Target, a CUB domain of the Drosophila melanogaster cubilin homolog: CGSIYNALSGKFTSPYYPASYPPNIECLWLLEASMGNSLSLTLESMDLEKSESCNRDYLEVREESESGQLIGVYCGNEVPGVIHSRGAIWMKFKSDDDNVGEGFMASYNYE

Starting antibody Fv: VH: QVQLVQSGAEVKKPGASVKVSCKAFGYTFTRDAIHWVRQAPGQGLEWVGWIFLSNGQTNYAQKFQGRVTMTRDTSISTAYMELSRLRSDDTAVYYCARIDLEIFKIDIWGQGTMVTVSS VL: DIQMTQSPSSVSASVGDRVTIACRASESVFEDLNWYQQRPGKAPQLLIYAASNLQSGVPSRFSGSGSGTDFTLTINSLQPEDFATYYCQQDFLSTVTFGGGTKLEIK

The site centred on a target loop rich in tyrosine and proline, running from Pro15 to Pro23, with Cys1 and the strand from Gly10 to Thr13 nearby. The heavy chain gathered around target Tyr16, Ala19 and Pro22, while the light chain met Lys11 and Tyr17. Residues are numbered sequentially along each chain. All structures and binding outcomes here were predicted by computation, and none came from an assay.

Trial 1 combined heavy-chain S54L in CDR-H2 with light-chain F30Q in CDR-L1, and predicted binding was essentially unchanged. The serine had made no steady contact, and the leucine only grazed target Val100. The phenylalanine had rested on target Lys11, whereas the glutamine lay against Gly10 and Lys11 and hydrogen-bonded to the Lys11 backbone. Elsewhere, heavy-chain Arg31 lost its hydrogen bond to target Asn24 and light-chain Leu93 its packing with Tyr17, perhaps cancelling the gains. The starting design remained the current lead.

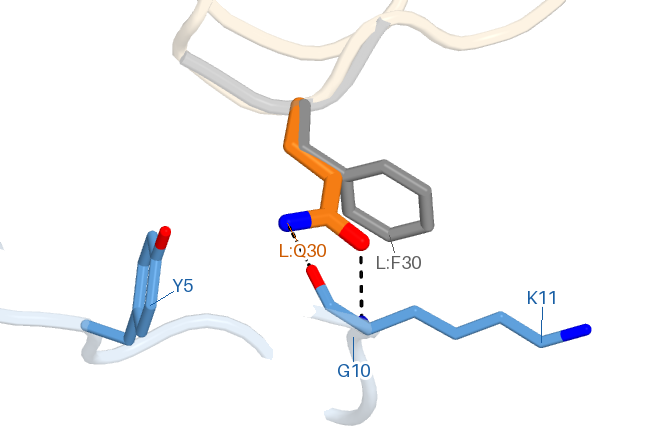
Light-chain F30Q near target Tyr5, Gly10 and Lys11, with the old binder laid onto the new pose, the old side chain gray, the new one orange and target residues blue. Here and below, any dashes link polar atoms that lie close in one sampled model; the text follows the consensus of the predictions, so the two can differ.

Trial 2, heavy-chain D32S in CDR-H1, left predicted binding about the same. The aspartate had brushed target Tyr16, and the serine made no lasting contact. The charge apparently mattered little, and the swap was not kept.

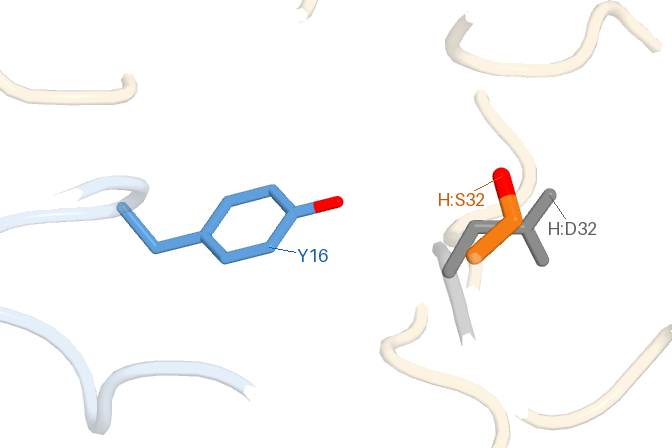
Heavy-chain D32S beside target Tyr16.

In trial 3, light-chain L93F in CDR-L3 made the modelled interaction far weaker. The leucine had lain against target Tyr17, but the variant could not be placed on the target with confidence. A larger, rigid ring may not have fitted the space beside that tyrosine.

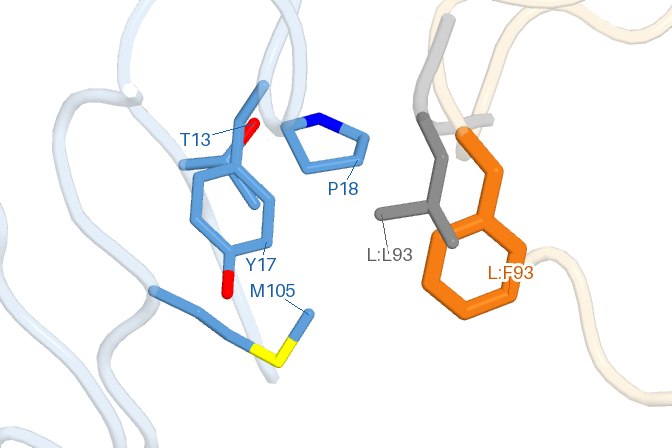
Light-chain L93F, laid onto the earlier design's pose, near target Thr13, Tyr17, Pro18 and Met105.

Trial 4 changed the next residue with light-chain S94I, and predicted binding was reduced. The serine had lightly touched target Tyr16, Tyr17 and Pro18. No reliable pose emerged with isoleucine, whose branched, nonpolar side chain may have crowded the loop.

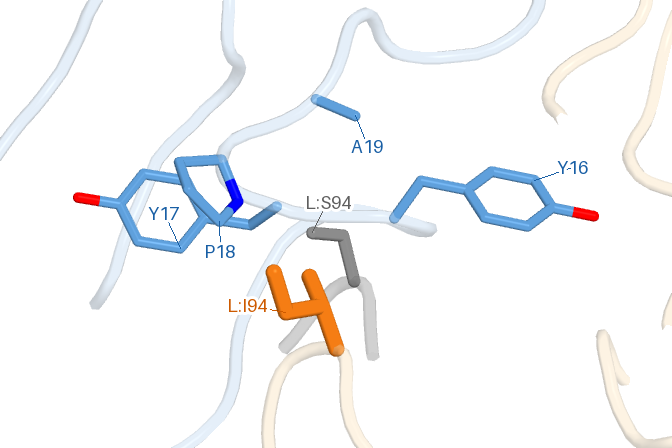
Light-chain S94I near target Tyr16, Tyr17, Pro18 and Ala19.

Trial 5 made light-chain F30Q alone, and the variant was predicted to bind worse. The ring that had covered target Lys11 was gone, and the glutamine's position was uncertain. Comparison with trial 1 suggested that heavy-chain S54L had offset a cost there, although its faint contact did not explain how.

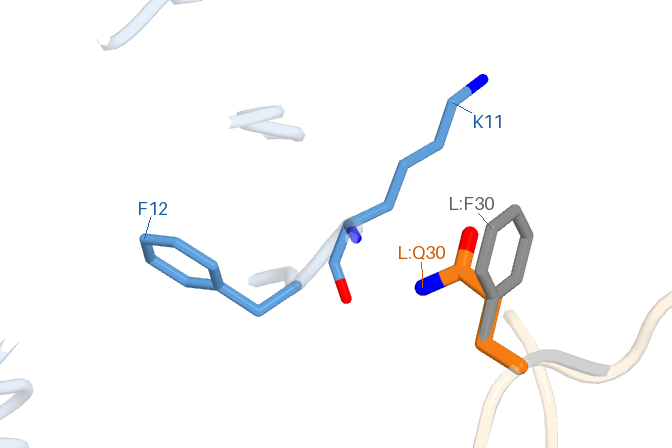
Light-chain F30Q, laid onto the earlier design's pose, beside target Lys11 and Phe12.

With light-chain F92L in CDR-L3, trial 6 sharply reduced predicted binding. The phenylalanine had only skimmed target Met105, and the leucine variant had no dependable pose. So slight a contact did not account for so large a loss.

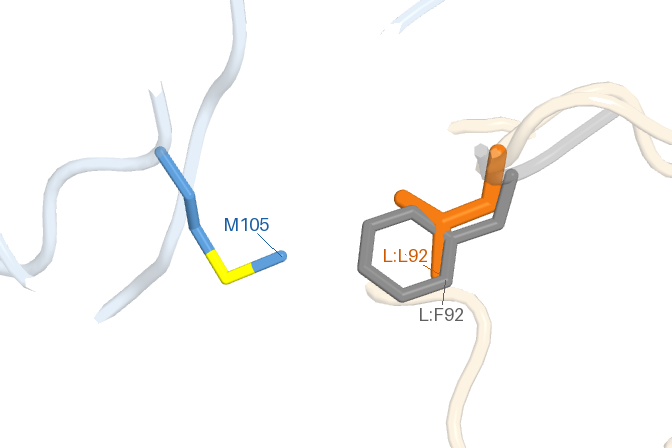
Light-chain F92L beside target Met105.

With light-chain F92W, trial 7 improved predicted binding. Where phenylalanine had scarcely reached target Met105, tryptophan packed against Lys11, Thr13 and Met105. Its broad indole could cover the nonpolar parts of these strand residues, and the order of tryptophan over phenylalanine over leucine suggested that the position rewarded aromatic surface. This variant became the current lead.

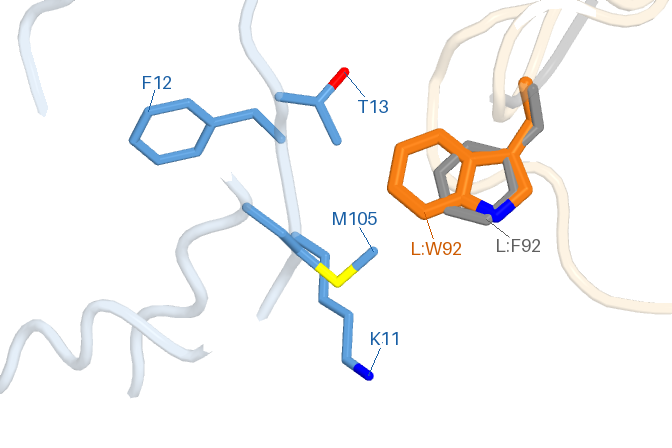
Light-chain F92W with target Lys11, Phe12, Thr13 and Met105.

Trial 8 introduced heavy-chain F104M in CDR-H3, and the modelled interaction held steady. The phenylalanine had nestled among target Cys1, Pro15, Tyr16, Pro22 and Ile25, and methionine kept all but Ile25. A flexible hydrophobic side chain seemed able to stand in for the ring on this nonpolar patch, but the current lead retained phenylalanine.

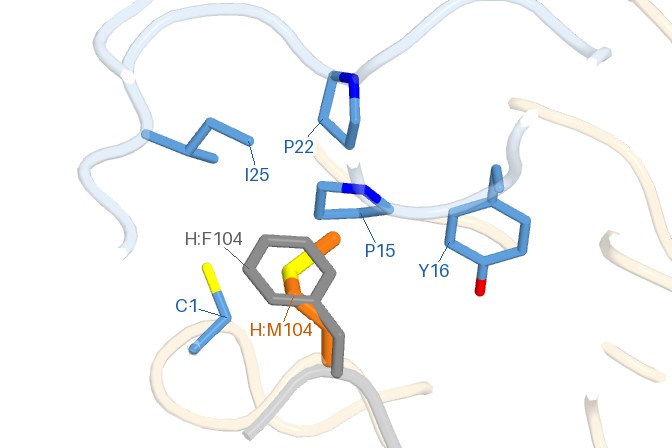
Heavy-chain F104M among target Cys1, Pro15, Tyr16, Pro22 and Ile25.

The variant in trial 9, heavy-chain Q57I in CDR-H2, was predicted to bind far worse. In the current lead, the glutamine had rested on target Ala19 and hydrogen-bonded to both the backbone and side chain of Ser20. The variant's placement was uncertain, but an isoleucine side chain cannot form such bonds and may have suited this polar edge poorly.

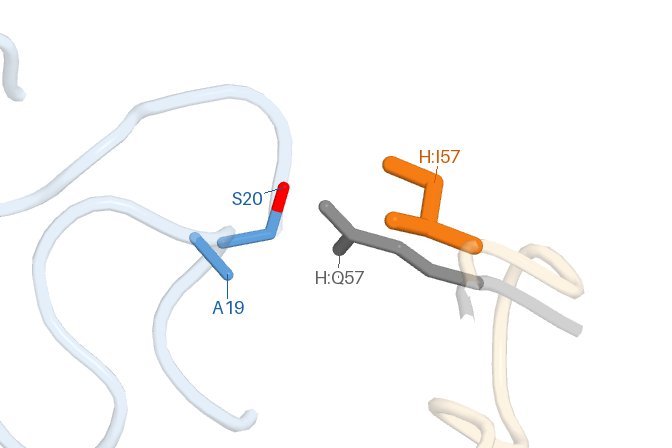
Heavy-chain Q57I beside target Ala19 and Ser20.

Trial 10 made the swap light-chain L93G, and the modelled interaction became much weaker. Glycine removed the side chain that had met target Tyr17, and no convincing pose remained. Lost packing, a more flexible CDR-L3, or both could have been responsible. Together with trial 3, this pointed to a narrow tolerance for size.

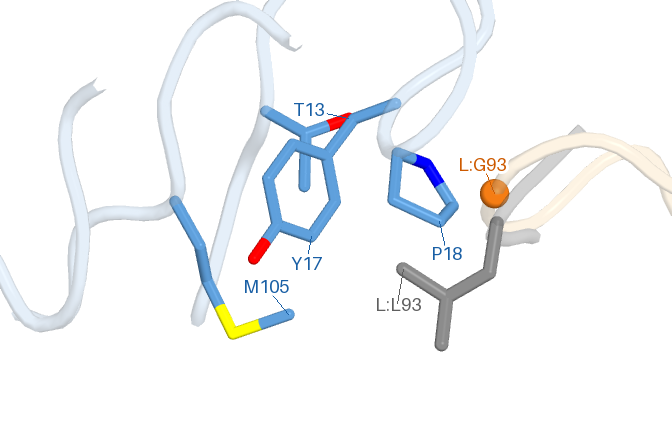
Light-chain L93G near target Thr13, Tyr17, Pro18 and Met105.

Trial 11 paired heavy-chain W50Y in CDR-H2 with light-chain L93I, and predicted binding was greatly reduced. The tryptophan had pressed against target Tyr16 and Ala19, and the leucine against Tyr17. Their replacements could not be positioned reliably. Both swaps preserved chemical class while altering shape, which hinted that close fit mattered, but neither could be blamed individually.

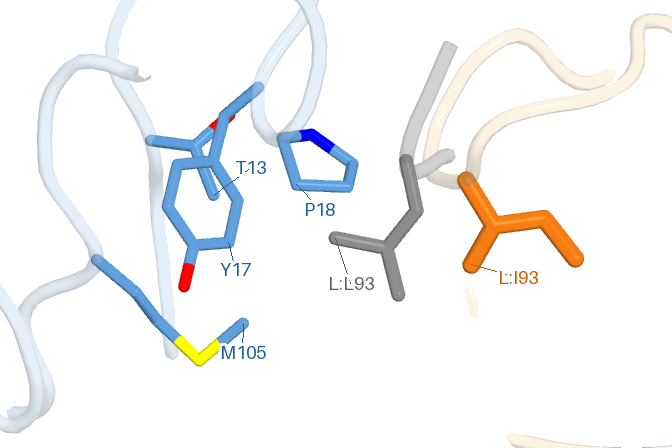
Light-chain L93I, laid onto the earlier design's pose, near target Thr13, Tyr17, Pro18 and Met105.

Trial 12 paired heavy-chain D32S with heavy-chain F52Y in CDR-H2, and predicted binding was greatly improved. The phenylalanine had packed against target Tyr16, Ser20 and Pro22. Tyrosine kept the first two and added hydrogen bonds to Asn99 and the Tyr21 backbone. The serine merely brushed target Tyr16, where the aspartate had by then lacked steady contact, and the backbone of heavy-chain Arg31 gained a hydrogen bond to that same tyrosine.

Because D32S alone had been neutral in the starting design, F52Y was the likelier source of the gain, its hydroxyl adding polar bonding to an already seated ring. A joint effect remained possible, and both swaps entered the current lead.

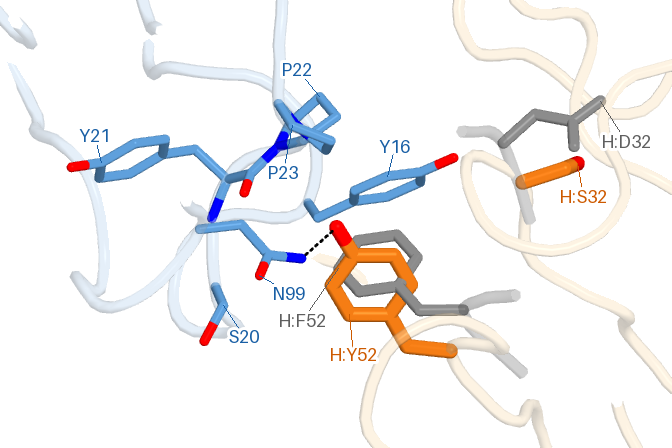
Heavy-chain F52Y and D32S with target Tyr16, Ser20, Tyr21, Pro22, Pro23 and Asn99.

In trial 13, heavy-chain A33L in CDR-H1 made the modelled interaction stronger. Both alanine and leucine lay against target Tyr16, while heavy-chain Trp50 lost its contact with that ring. The longer side chain may have covered the tyrosine more fully, though the contacts alone did not explain the gain. The swap was carried forward.

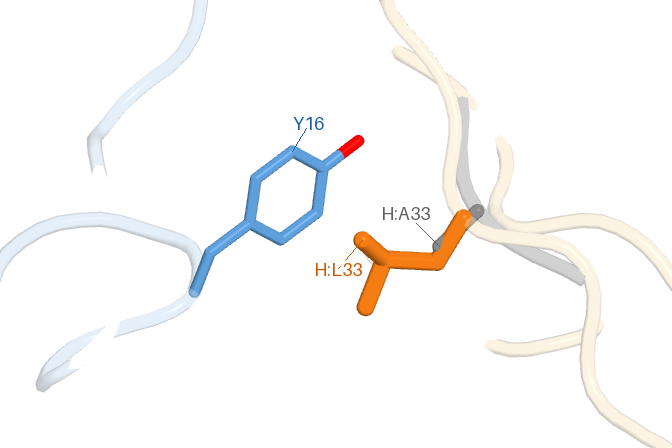
Heavy-chain A33L beside target Tyr16.

Trial 14, heavy-chain Q57D, left predicted binding roughly unchanged. By this stage the glutamine only rested on target Ala19, without its bonds to Ser20, and aspartate made no steady contact. Set against trial 9, this could mean that the position tolerated polar residues better than a branched hydrophobic one, or that it mattered less once heavy-chain Tyr52 bonded to the loop. Glutamine stayed.

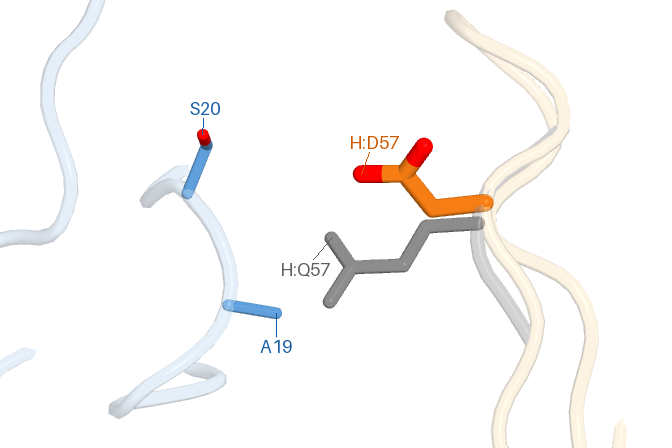
Heavy-chain Q57D beside target Ala19 and Ser20.

After heavy-chain E102L in CDR-H3, the variant of trial 15 was predicted to bind about as well as the current lead. Glutamate and leucine made the same backbone-to-backbone hydrogen bond with target Cys1, which probably explained the indifference to side chain. The swap was not adopted.

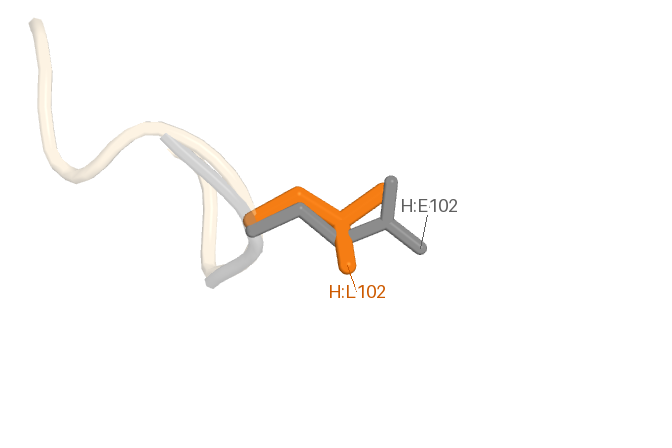
Heavy-chain E102L, with no target residue close enough to be drawn.

Trial 16 combined heavy-chain Y52I with light-chain S94L, and predicted binding was reduced. The tyrosine had packed against target Tyr16 and Ser20 and bonded to the backbones of Ser20 and Tyr21, whereas isoleucine only grazed Tyr16, Ala19 and Ser20. The serine's hydrogen bonds to the backbones of target Tyr16 and Tyr17 gave way to leucine packing against Tyr16. Light-chain Phe30, Glu31 and Trp92 also lost contact with target Gly10, Tyr5 and Phe12, respectively. Removing two hydroxyls plausibly loosened the hold on the loop, but the swaps' shares could not be separated.

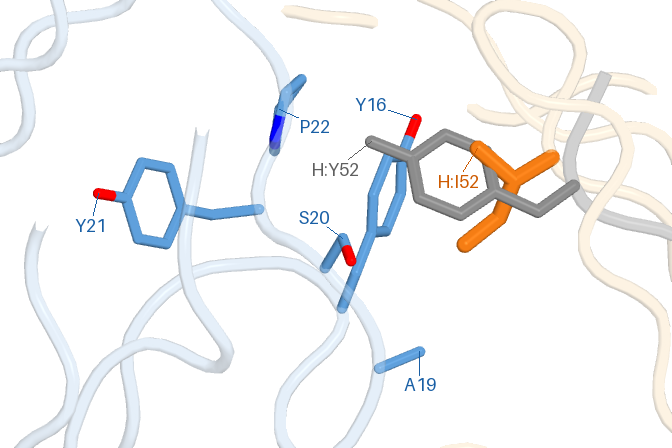
Heavy-chain Y52I with target Tyr16, Ala19, Ser20, Tyr21 and Pro22.

The best design was that of trial 13, which carried light-chain F92W and heavy-chain D32S, A33L and F52Y. It was predicted to bind far better than the start, and its interface was modelled with confidence.

Final sequence: VH: QVQLVQSGAEVKKPGASVKVSCKAFGYTFTRSLIHWVRQAPGQGLEWVGWIYLSNGQTNYAQKFQGRVTMTRDTSISTAYMELSRLRSDDTAVYYCARIDLEIFKIDIWGQGTMVTVSS VL: DIQMTQSPSSVSASVGDRVTIACRASESVFEDLNWYQQRPGKAPQLLIYAASNLQSGVPSRFSGSGSGTDFTLTINSLQPEDFATYYCQQDWLSTVTFGGGTKLEIK

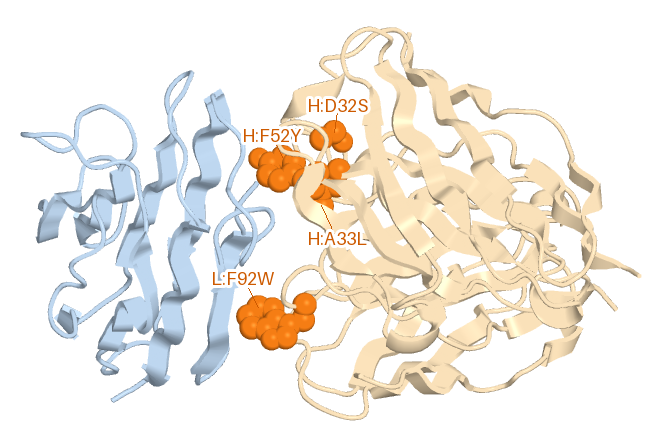
The whole final complex, with the target pale blue, the binder pale orange and side chains that differ from the start as orange spheres.

The predictions favored a binder that surrounded target Tyr16 with hydrophobic side chains and offered hydrogen bonds to the loop's backbone. Heavy-chain Leu33, Ile99 and Phe104 supplied the packing, with methionine acceptable at 104, while heavy-chain Trp50 covered target Ala19. Heavy-chain Tyr52 contributed both a ring and a hydroxyl, and heavy-chain Arg31 and the small light-chain Ser94 added further hydrogen bonds. Along the target strand around Lys11, the preference was for aromatic residues, light-chain Phe30 and especially Trp92, with light-chain Leu93 fitted against target Tyr17.

The predictions disfavored shrinking light-chain 92, putting glycine or phenylalanine at light-chain 93, and placing isoleucine at light-chain 94 or heavy-chain 57. Stripping the hydroxyls from heavy-chain 52 and light-chain 94 together was also costly, as was reshaping heavy-chain 50 and light-chain 93 together. Heavy-chain 102, which met the target through its backbone, accepted either a charged or a nonpolar side chain.